# Reshaping a minibinder's interface with a PucR domain

The target is a PucR C-terminal helix-turn-helix domain-containing protein from Clostridium: MLLQSNSYALTQDELTNILSQSVSSKELLNFSKKIIEPIKNYDKENHSELYHTLESYIFYDGNYKKVAEDLFQHENTIRYRIKKIKSILHMEDSNIKFIESTSIALRVLGLLNSN

The starting design is a 77-residue minibinder: NSSIREEIESTESKLAAAIALLADIRKIMEEVFDDDDDDDDDDDEEIKRALFRIFKELFEIFFALVEELQRLLREAQ

Here is the predicted structure of the unmutated complex.
């Protein structure tokens, strides 16, 4: 049993509950696809590079200048793309939810690809 | 059997601690990160980058613990 039930469970959000239950890789994979798939779909429909931008953003710890250098783009373009990703994911009001969810999702999908 | 049960309980305790640490770091980051990220190239940026990295490191620990717990649960079958 991970925690005493009443106070911890009442204060955690959905992502934290998934992480605390630790029940299967399927649940983590479904969460990760739910985060990443809308971004990839947008890229396909719009011929854009949001997913690649997100990967660089997480790799460089949110450093817009390093991402801009990595992708040969102006920093303002990177800021726009990250803002667009937040809009797609409905996470404009929480930088932390955005960072947490996308970092977990990329890590989970990266583990599968590194087989 | 009782050794595996002890390992499961220990791993669950570590997971609870990791979840608590993630919640604490999230609170700190909410206080540090502004709404529109307009502060650039000063001491706040170094703190933001360090907190971002700590988040990622805690996720590594969490995922390692999840994998270990899943392994132990399979062995207990």
């Amino acid at each position: 049993m991970l925690l005493q039930s009443n106070s911890y469970a009442l204060t955690q959000d959905e992502l934290t509950n998934i992480l605390s239950q630790s029940v299967s890789s399927k649940e983590l994979l479904n969460f990760s696809k739910k985060i990443i798939e809308p971004i990839k779909n947008y890229d396909k429909e719009n011929h854009s590079e949001l997913y690649h931008t997100l990967e660089s953003y997480i790799f460089y710890d949110g450093n817009y200048k390093k991402v801009a250098e990595d992708l040969f783009q102006h920093e303002n373009t990177i800021r726009y793309r990250i803002k667009k990703i937040k809009s797609i994911l409905h996470m404009e009001d929480s930088n932390i939810k955005f960072i947490e969810s996308t970092s977990i999702a990329l890590r989970v999908l990266g583990l599968l690809n590194s087989n | 059997n009782s050794s595996i049960r002890e390992e499961i309980e220990s791993t669950e305790s570590k997971l609870a601690a990791a979840i608590a640490l993630l919640a604490d770091i999230r609170k700190i980051m909410e206080e540090v990160f502004d709404d529109d990220d307009d502060d650039d190239d000063d001491d706040d940026e170094e703190i933001k980058r360090a907190l971002f990295r700590i988040f990622k490191e805690l996720f590594e620990i969490f995922f390692a613990l999840v994998e270990e717990l899943q392994r132990l649960l399979r062995e207990a079958q």

The binder lays two helices against a largely helical site. Target I96, I99 and I104 offer a nonpolar surface, with charged E100 and R107 alongside, while a target loop presents D61, G62 and N63.

All structures and binding effects here are computed, and experiments might show something different. Each mutant is built on and compared with the baseline, meaning the best design so far.

## E12M and F33V

Binder E12 has no steady partner, while F33, also on helix 1, rests against target I96 and I99. What happens with methionine at 12 and valine at 33?

Prediction: Computed binding goes down, and no reliable bound arrangement emerges. Valine may be too short to cover the isoleucines, though either substitution could be responsible.

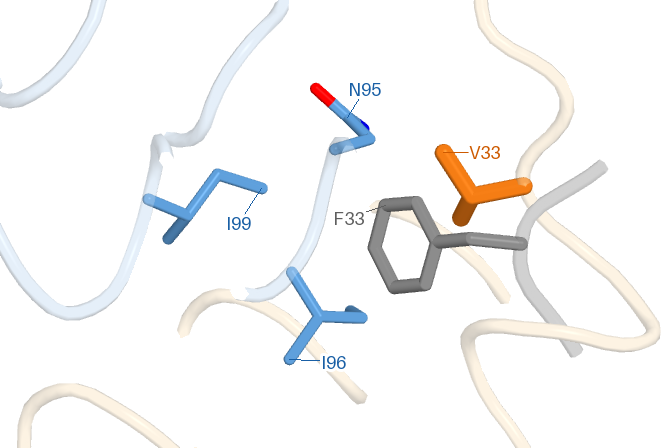
F33V near target N95, I96 and I99, with the old side chain gray, the new one orange and target residues blue. These views use one predicted model apiece and draw its polar contacts as dashes; only those that persist from model to model count as bonds in the text.

## F52Q and E60D

On binder helix 2, F52 nestles among target Y57, I58, D61, G62 and I99, and E60 forms a salt bridge with target R107. How do glutamine and aspartate fare in their places?

Prediction: The pair is predicted to be damaging, with the binder's placement uncertain. Polar glutamine probably replaces the enclosed ring poorly.

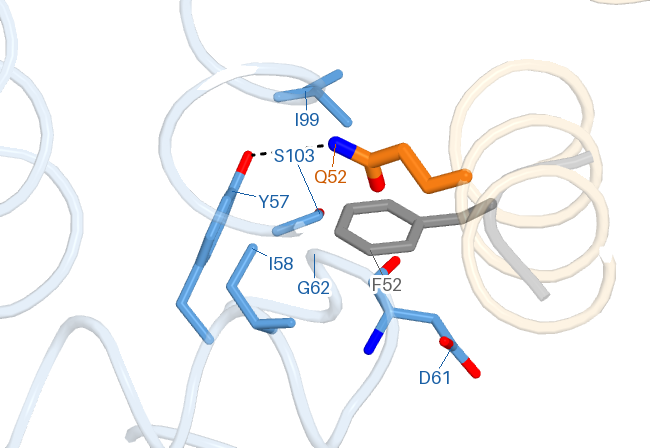
F52Q among target Y57, I58, D61, G62 and I99.

## F33N and R49M

Binder F33 covers target I96 and I99, while R49 on helix 2 lies along the target loop, hydrogen-bonding to D61's backbone. What if the first becomes polar and the second nonpolar?

Prediction: The modelled interface deteriorates and has no dependable geometry. Asparagine may suit the isoleucines poorly, and methionine's side chain cannot donate arginine's hydrogen bond.

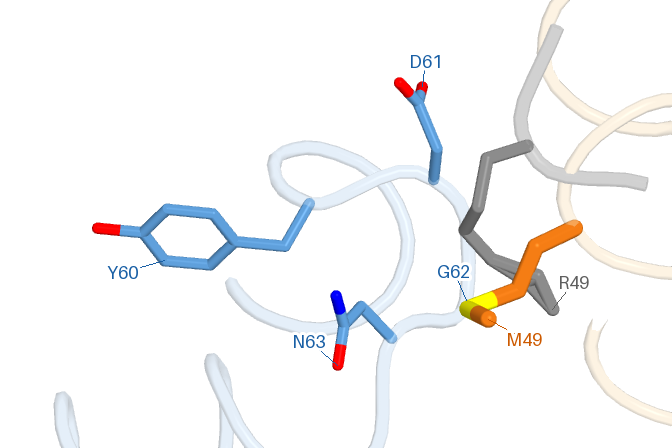
R49M beside target Y60, D61, G62 and N63.

## F63R and Q70L

Further along binder helix 2, F63 meets target L28, I104, R107 and V108, and Q70 grazes target S22 through S25. What do arginine and leucine do here?

Prediction: Together they are predicted to be harmful, and the binder cannot be placed reliably. A positive charge among nonpolar residues and beside target R107 is a plausible cause.

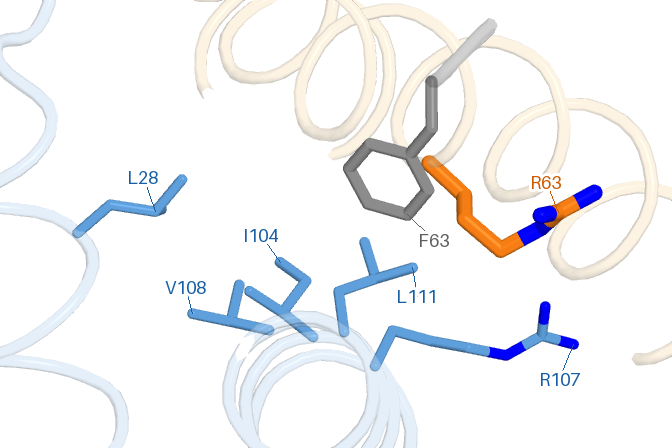
F63R with target L28, I104, R107 and V108.

## F59K and V66N

Binder F59, midway along helix 2, lies against target E100, S103 and I104, while V66 just reaches target S22. How does a more polar pair compare?

Prediction: Computed binding falls, leaving no trustworthy complex to inspect. Burying lysine against target I104 may be costly. The starting design is still the baseline.

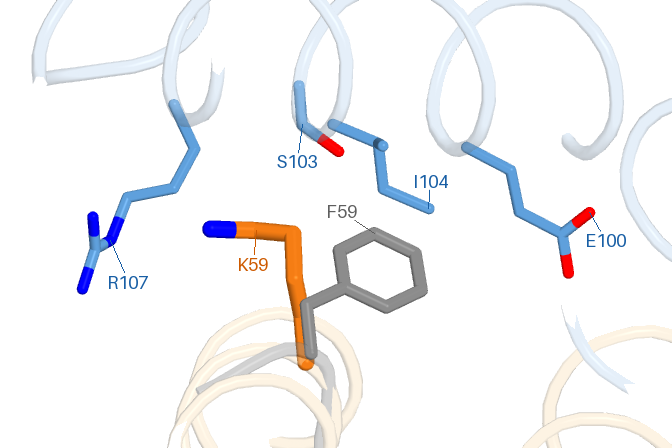
F59K facing target E100, S103, I104 and R107.

## I19Q and F59I

Binder I19 on helix 1 touches target S20, and F59 spans target E100, S103 and I104. What follows from glutamine at 19 and isoleucine at 59?

Prediction: The modelled interface improves greatly, and this mutant becomes the baseline. Q19 has no steady partner, and I59 contacts target I104. The binder shifts, bringing its K56 against target I58 and its D40 into a salt bridge with target R79, though also near like-charged E75. A smaller, still nonpolar residue at 59 may let the helix settle better, but the two substitutions' effects cannot be separated.

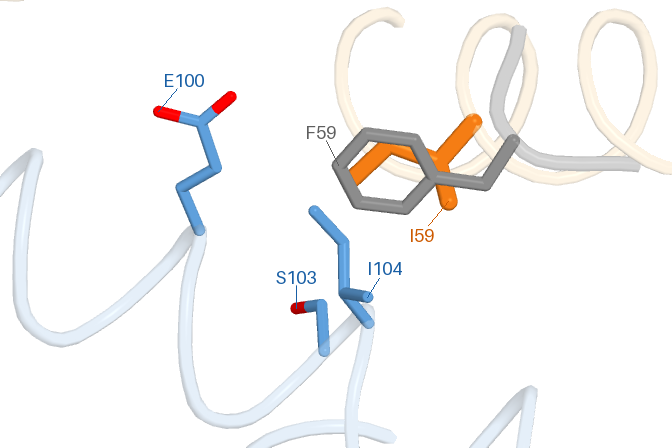
F59I facing target E100, S103 and I104.

## R49Q and F52W

Binder R49 now hydrogen-bonds to the backbone of target D61 and G62, and F52 fills the pocket by target Y57, I58 and I99. What comes of glutamine at 49 and a larger ring at 52?

Prediction: Computed binding drops sharply. Q49 touches only target N63, W52 loses target I58, and the shifted binder gives up its loop's links to target N95 and R79. Tryptophan may be too bulky, and the missing hydrogen bonds could add to the cost.

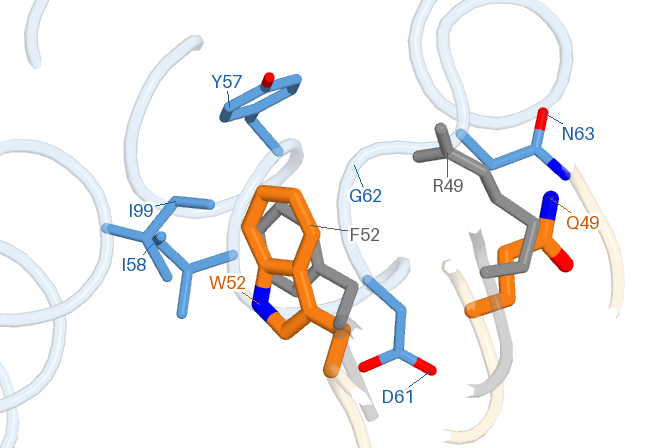
F52W and R49Q with target Y57, I58, D61, G62, N63 and I99.

## F55E and E67D

On binder helix 2, F55 leans on target I99 and E100, and E67 pairs with target R107. What is the effect of glutamate at 55 and a shorter acid at 67?

Prediction: This mutant is predicted to be strongly deleterious, with no credible docked structure. Trading a nonpolar ring for a negative charge beside target E100 is the likelier problem.

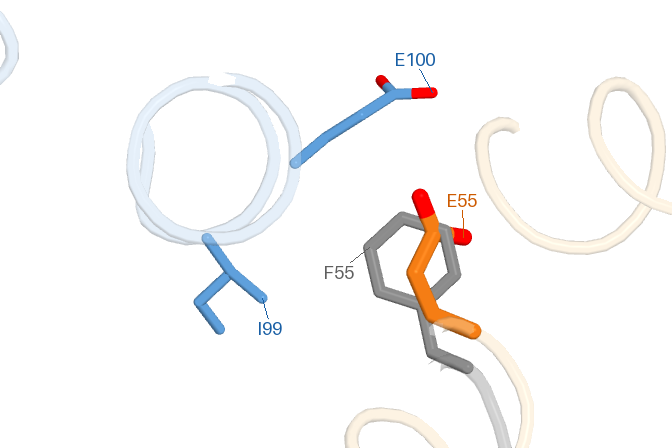
F55E next to target I99 and E100.

## D40R and F62L

D40 in the binder's loop pairs with target R79 near E75, and binder F62 on helix 2 touches target V23. How do a charge reversal and a smaller nonpolar residue play out?

Prediction: They are predicted to be roughly neutral, and the baseline stays. R40 hydrogen-bonds to target N76 but sits against positive R79, and L62 meets target L19. Gains and losses may cancel.

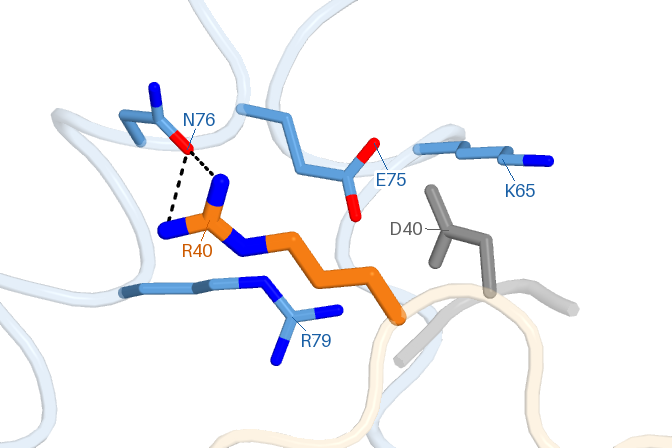
D40R near target K65, E75, N76 and R79.

## E60D and F63I

Binder E60 forms a salt bridge with target R107, and F63 contacts target V23, L28, I104 and R107. What if both shrink while keeping their character?

Prediction: Computed binding goes up, and both substitutions join the baseline. D60 keeps the salt bridge, and I63 fits against target I104, R107 and V108. As the binder shifts, its Q19 reaches target L19 and the Q21 backbone, and its F55 reaches target I96. Compact side chains may seat the helix better. E60D's presence here also suggests that F52Q drove the earlier loss.

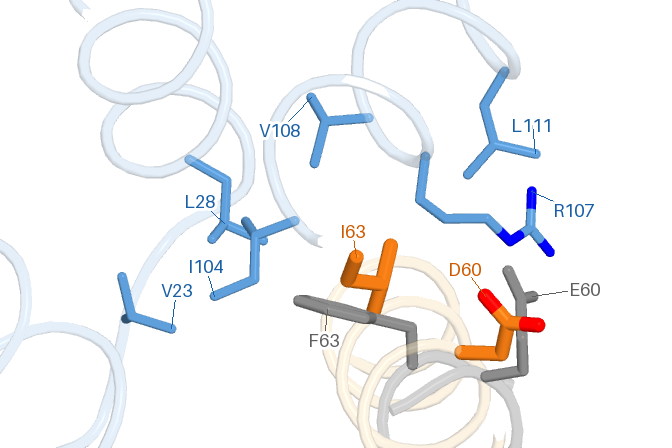
F63I and E60D with target V23, L28, I104, R107 and V108.

## R49Q and Q70E

Binder R49 bonds to the target loop's backbone, and Q70 rests on target S24. What changes with glutamine at 49 and glutamate at 70?

Prediction: The pair is predicted to be tolerated, with no clear gain, and is not kept. Q49 touches target D61 and N63 without the backbone bonds. New hydrogen bonds from E70 to target S25 may compensate.

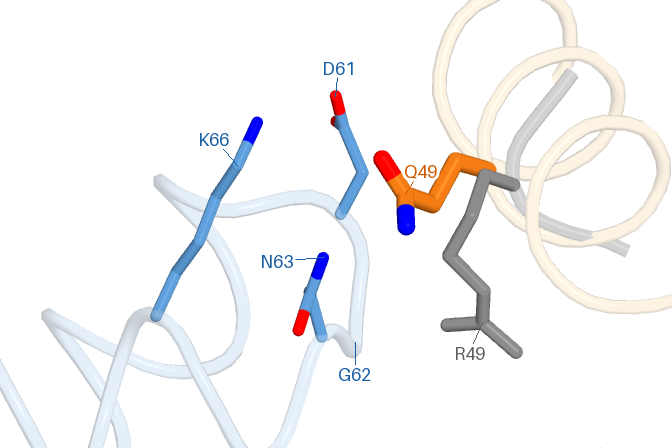
R49Q beside target D61, G62, N63 and K66.

## E45K and K56R

On binder helix 2, E45 brushes target N63, while K56 pairs with target D61 and hydrogen-bonds to the backbone of I58 and F59. How does the site respond to lysine at 45 and arginine at 56?

Prediction: The modelled interface deteriorates. K45 has no steady contact. R56 keeps the salt bridge but loses the bond to target F59, and binder R49 loses its backbone bonds. Arginine's broader tip may disturb this polar network.

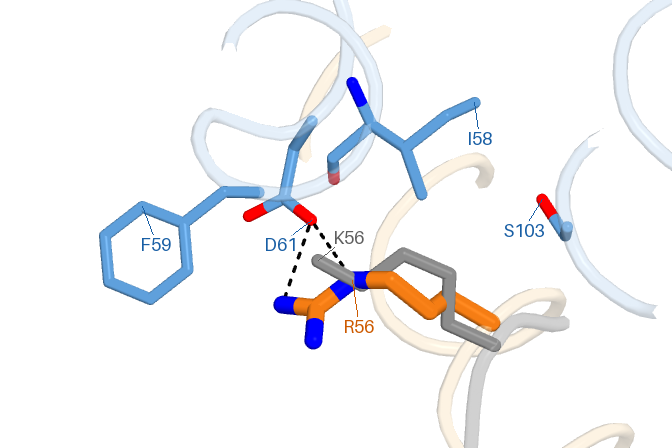
K56R with target I58, F59, D61 and S103.

## R53K and E67V

Binder R53 on helix 2 forms a salt bridge with target D61, and E67 now only skims target S25 and L111. What do lysine and valine bring?

Prediction: Computed binding is about the same, so the baseline stands. K53 touches target D61 without the salt bridge, and V67 grazes target L111. That bridge appears dispensable, perhaps because binder K56 also pairs with D61.

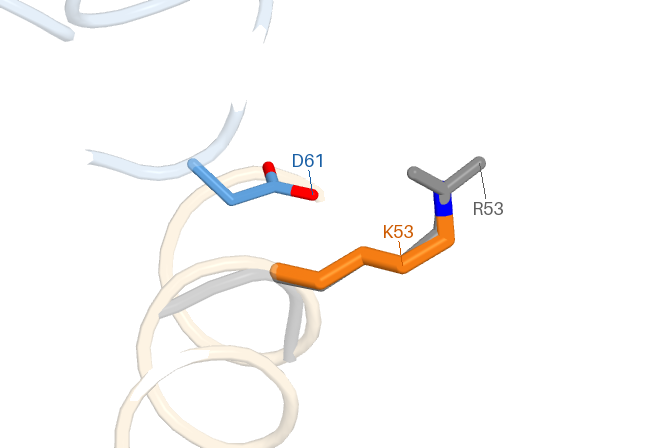
R53K beside target D61.

## R49Q and F52M

Binder R49 bonds to the target loop, next to F52 in its pocket by target Y57. What if glutamine at 49 accompanies a flexible methionine at 52?

Prediction: The combination is predicted to be very harmful. Q49 hydrogen-bonds to target N63, and M52 loses target Y57. Since R49Q is tolerated alongside Q70E, the missing ring is the stronger suspect.

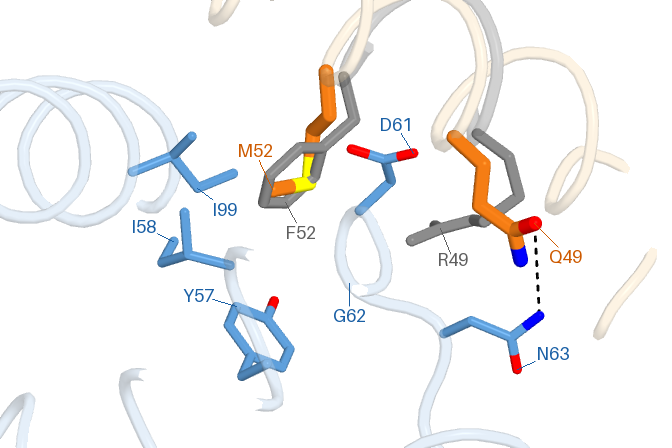
F52M and R49Q among target Y57, I58, D61, G62, N63 and I99.

## D40F and F52Y

Binder D40 has no steady partner in this baseline, while F52 contacts target Y57, I58, D61, G62 and I99. What results from a ring at 40 and an added hydroxyl at 52?

Prediction: Computed binding goes down steeply, and the bound arrangement is unresolved. The pocket may lack room for a hydroxyl, although F40 could also contribute.

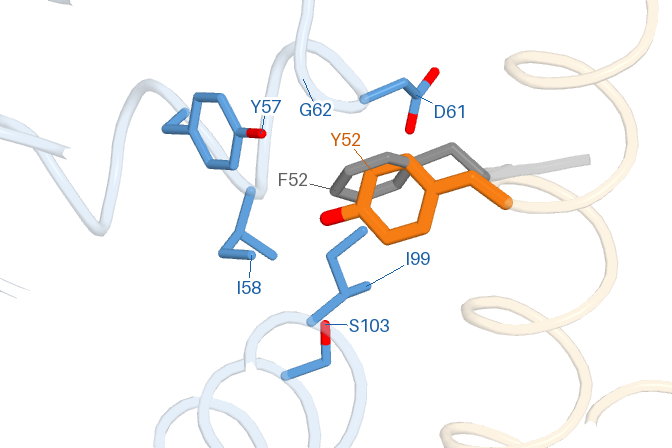
F52Y among target Y57, I58, D61, G62 and I99.

## E30S and R49K

Binder E30 on helix 1 lies against target I96, and R49 bonds to the backbone of target D61 and G62. How do serine and lysine compare?

Prediction: The modelled interface deteriorates markedly, and the baseline is unchanged. S30 scarcely reaches target I96, and K49 touches only target N63. The tolerated R49Q and Q70E mutant also lacks the backbone bonds, so their loss alone may not explain so large a drop.

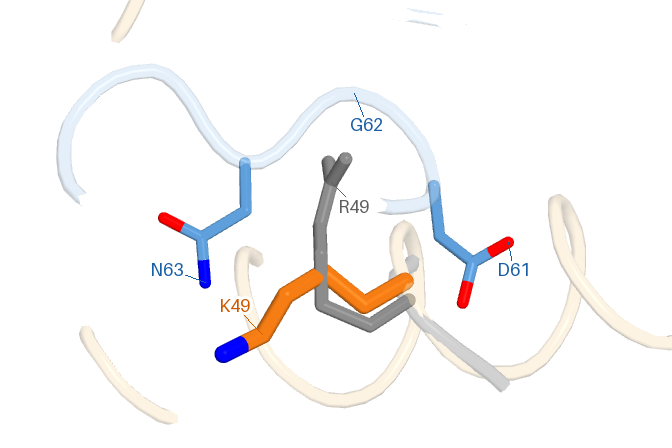
R49K beside target D61, G62 and N63.

## I19Q, F59I, E60D and F63I together

The best design overall has a confidently modelled interface and far better predicted binding than the start: NSSIREEIESTESKLAAAQALLADIRKIMEEVFDDDDDDDDDDDEEIKRALFRIFKELIDIFIALVEELQRLLREAQ

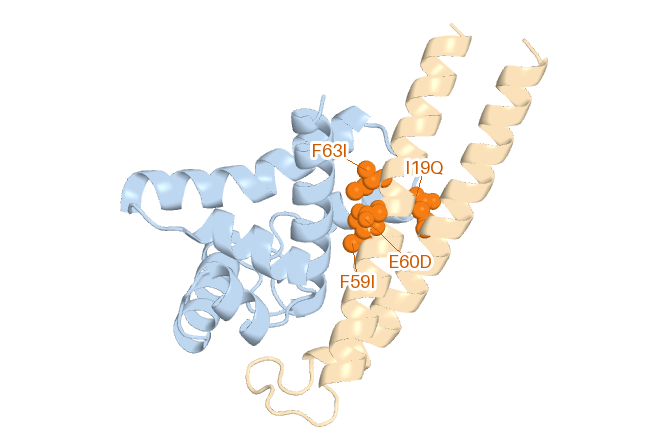
The final complex, with the target pale blue, the binder pale orange and side chains that differ from the start as orange spheres.

## What this target wants

The predictions favor a nonpolar face on binder helix 2: phenylalanine at 52 by target Y57 and I58, phenylalanine at 55 over target I96 and I99, and compact isoleucines at 59 and 63 against target I104. Binder M29, E30 and F33 add cover for target I96 from helix 1.

Around that core, they favor lysine at 56 and arginine at 49 for target D61 and the nearby backbone, and aspartate at 60 for target R107. Binder positions 53, 62, 67 and 70 appear more permissive.

They argue against charges at 55, 59 or 63, smaller residues at 33, and assuming that similar side chains are interchangeable at 49, 52 or 56. Every mutant that replaces F52 loses computed binding. Because all substitutions come in pairs, these single-position preferences remain inferences.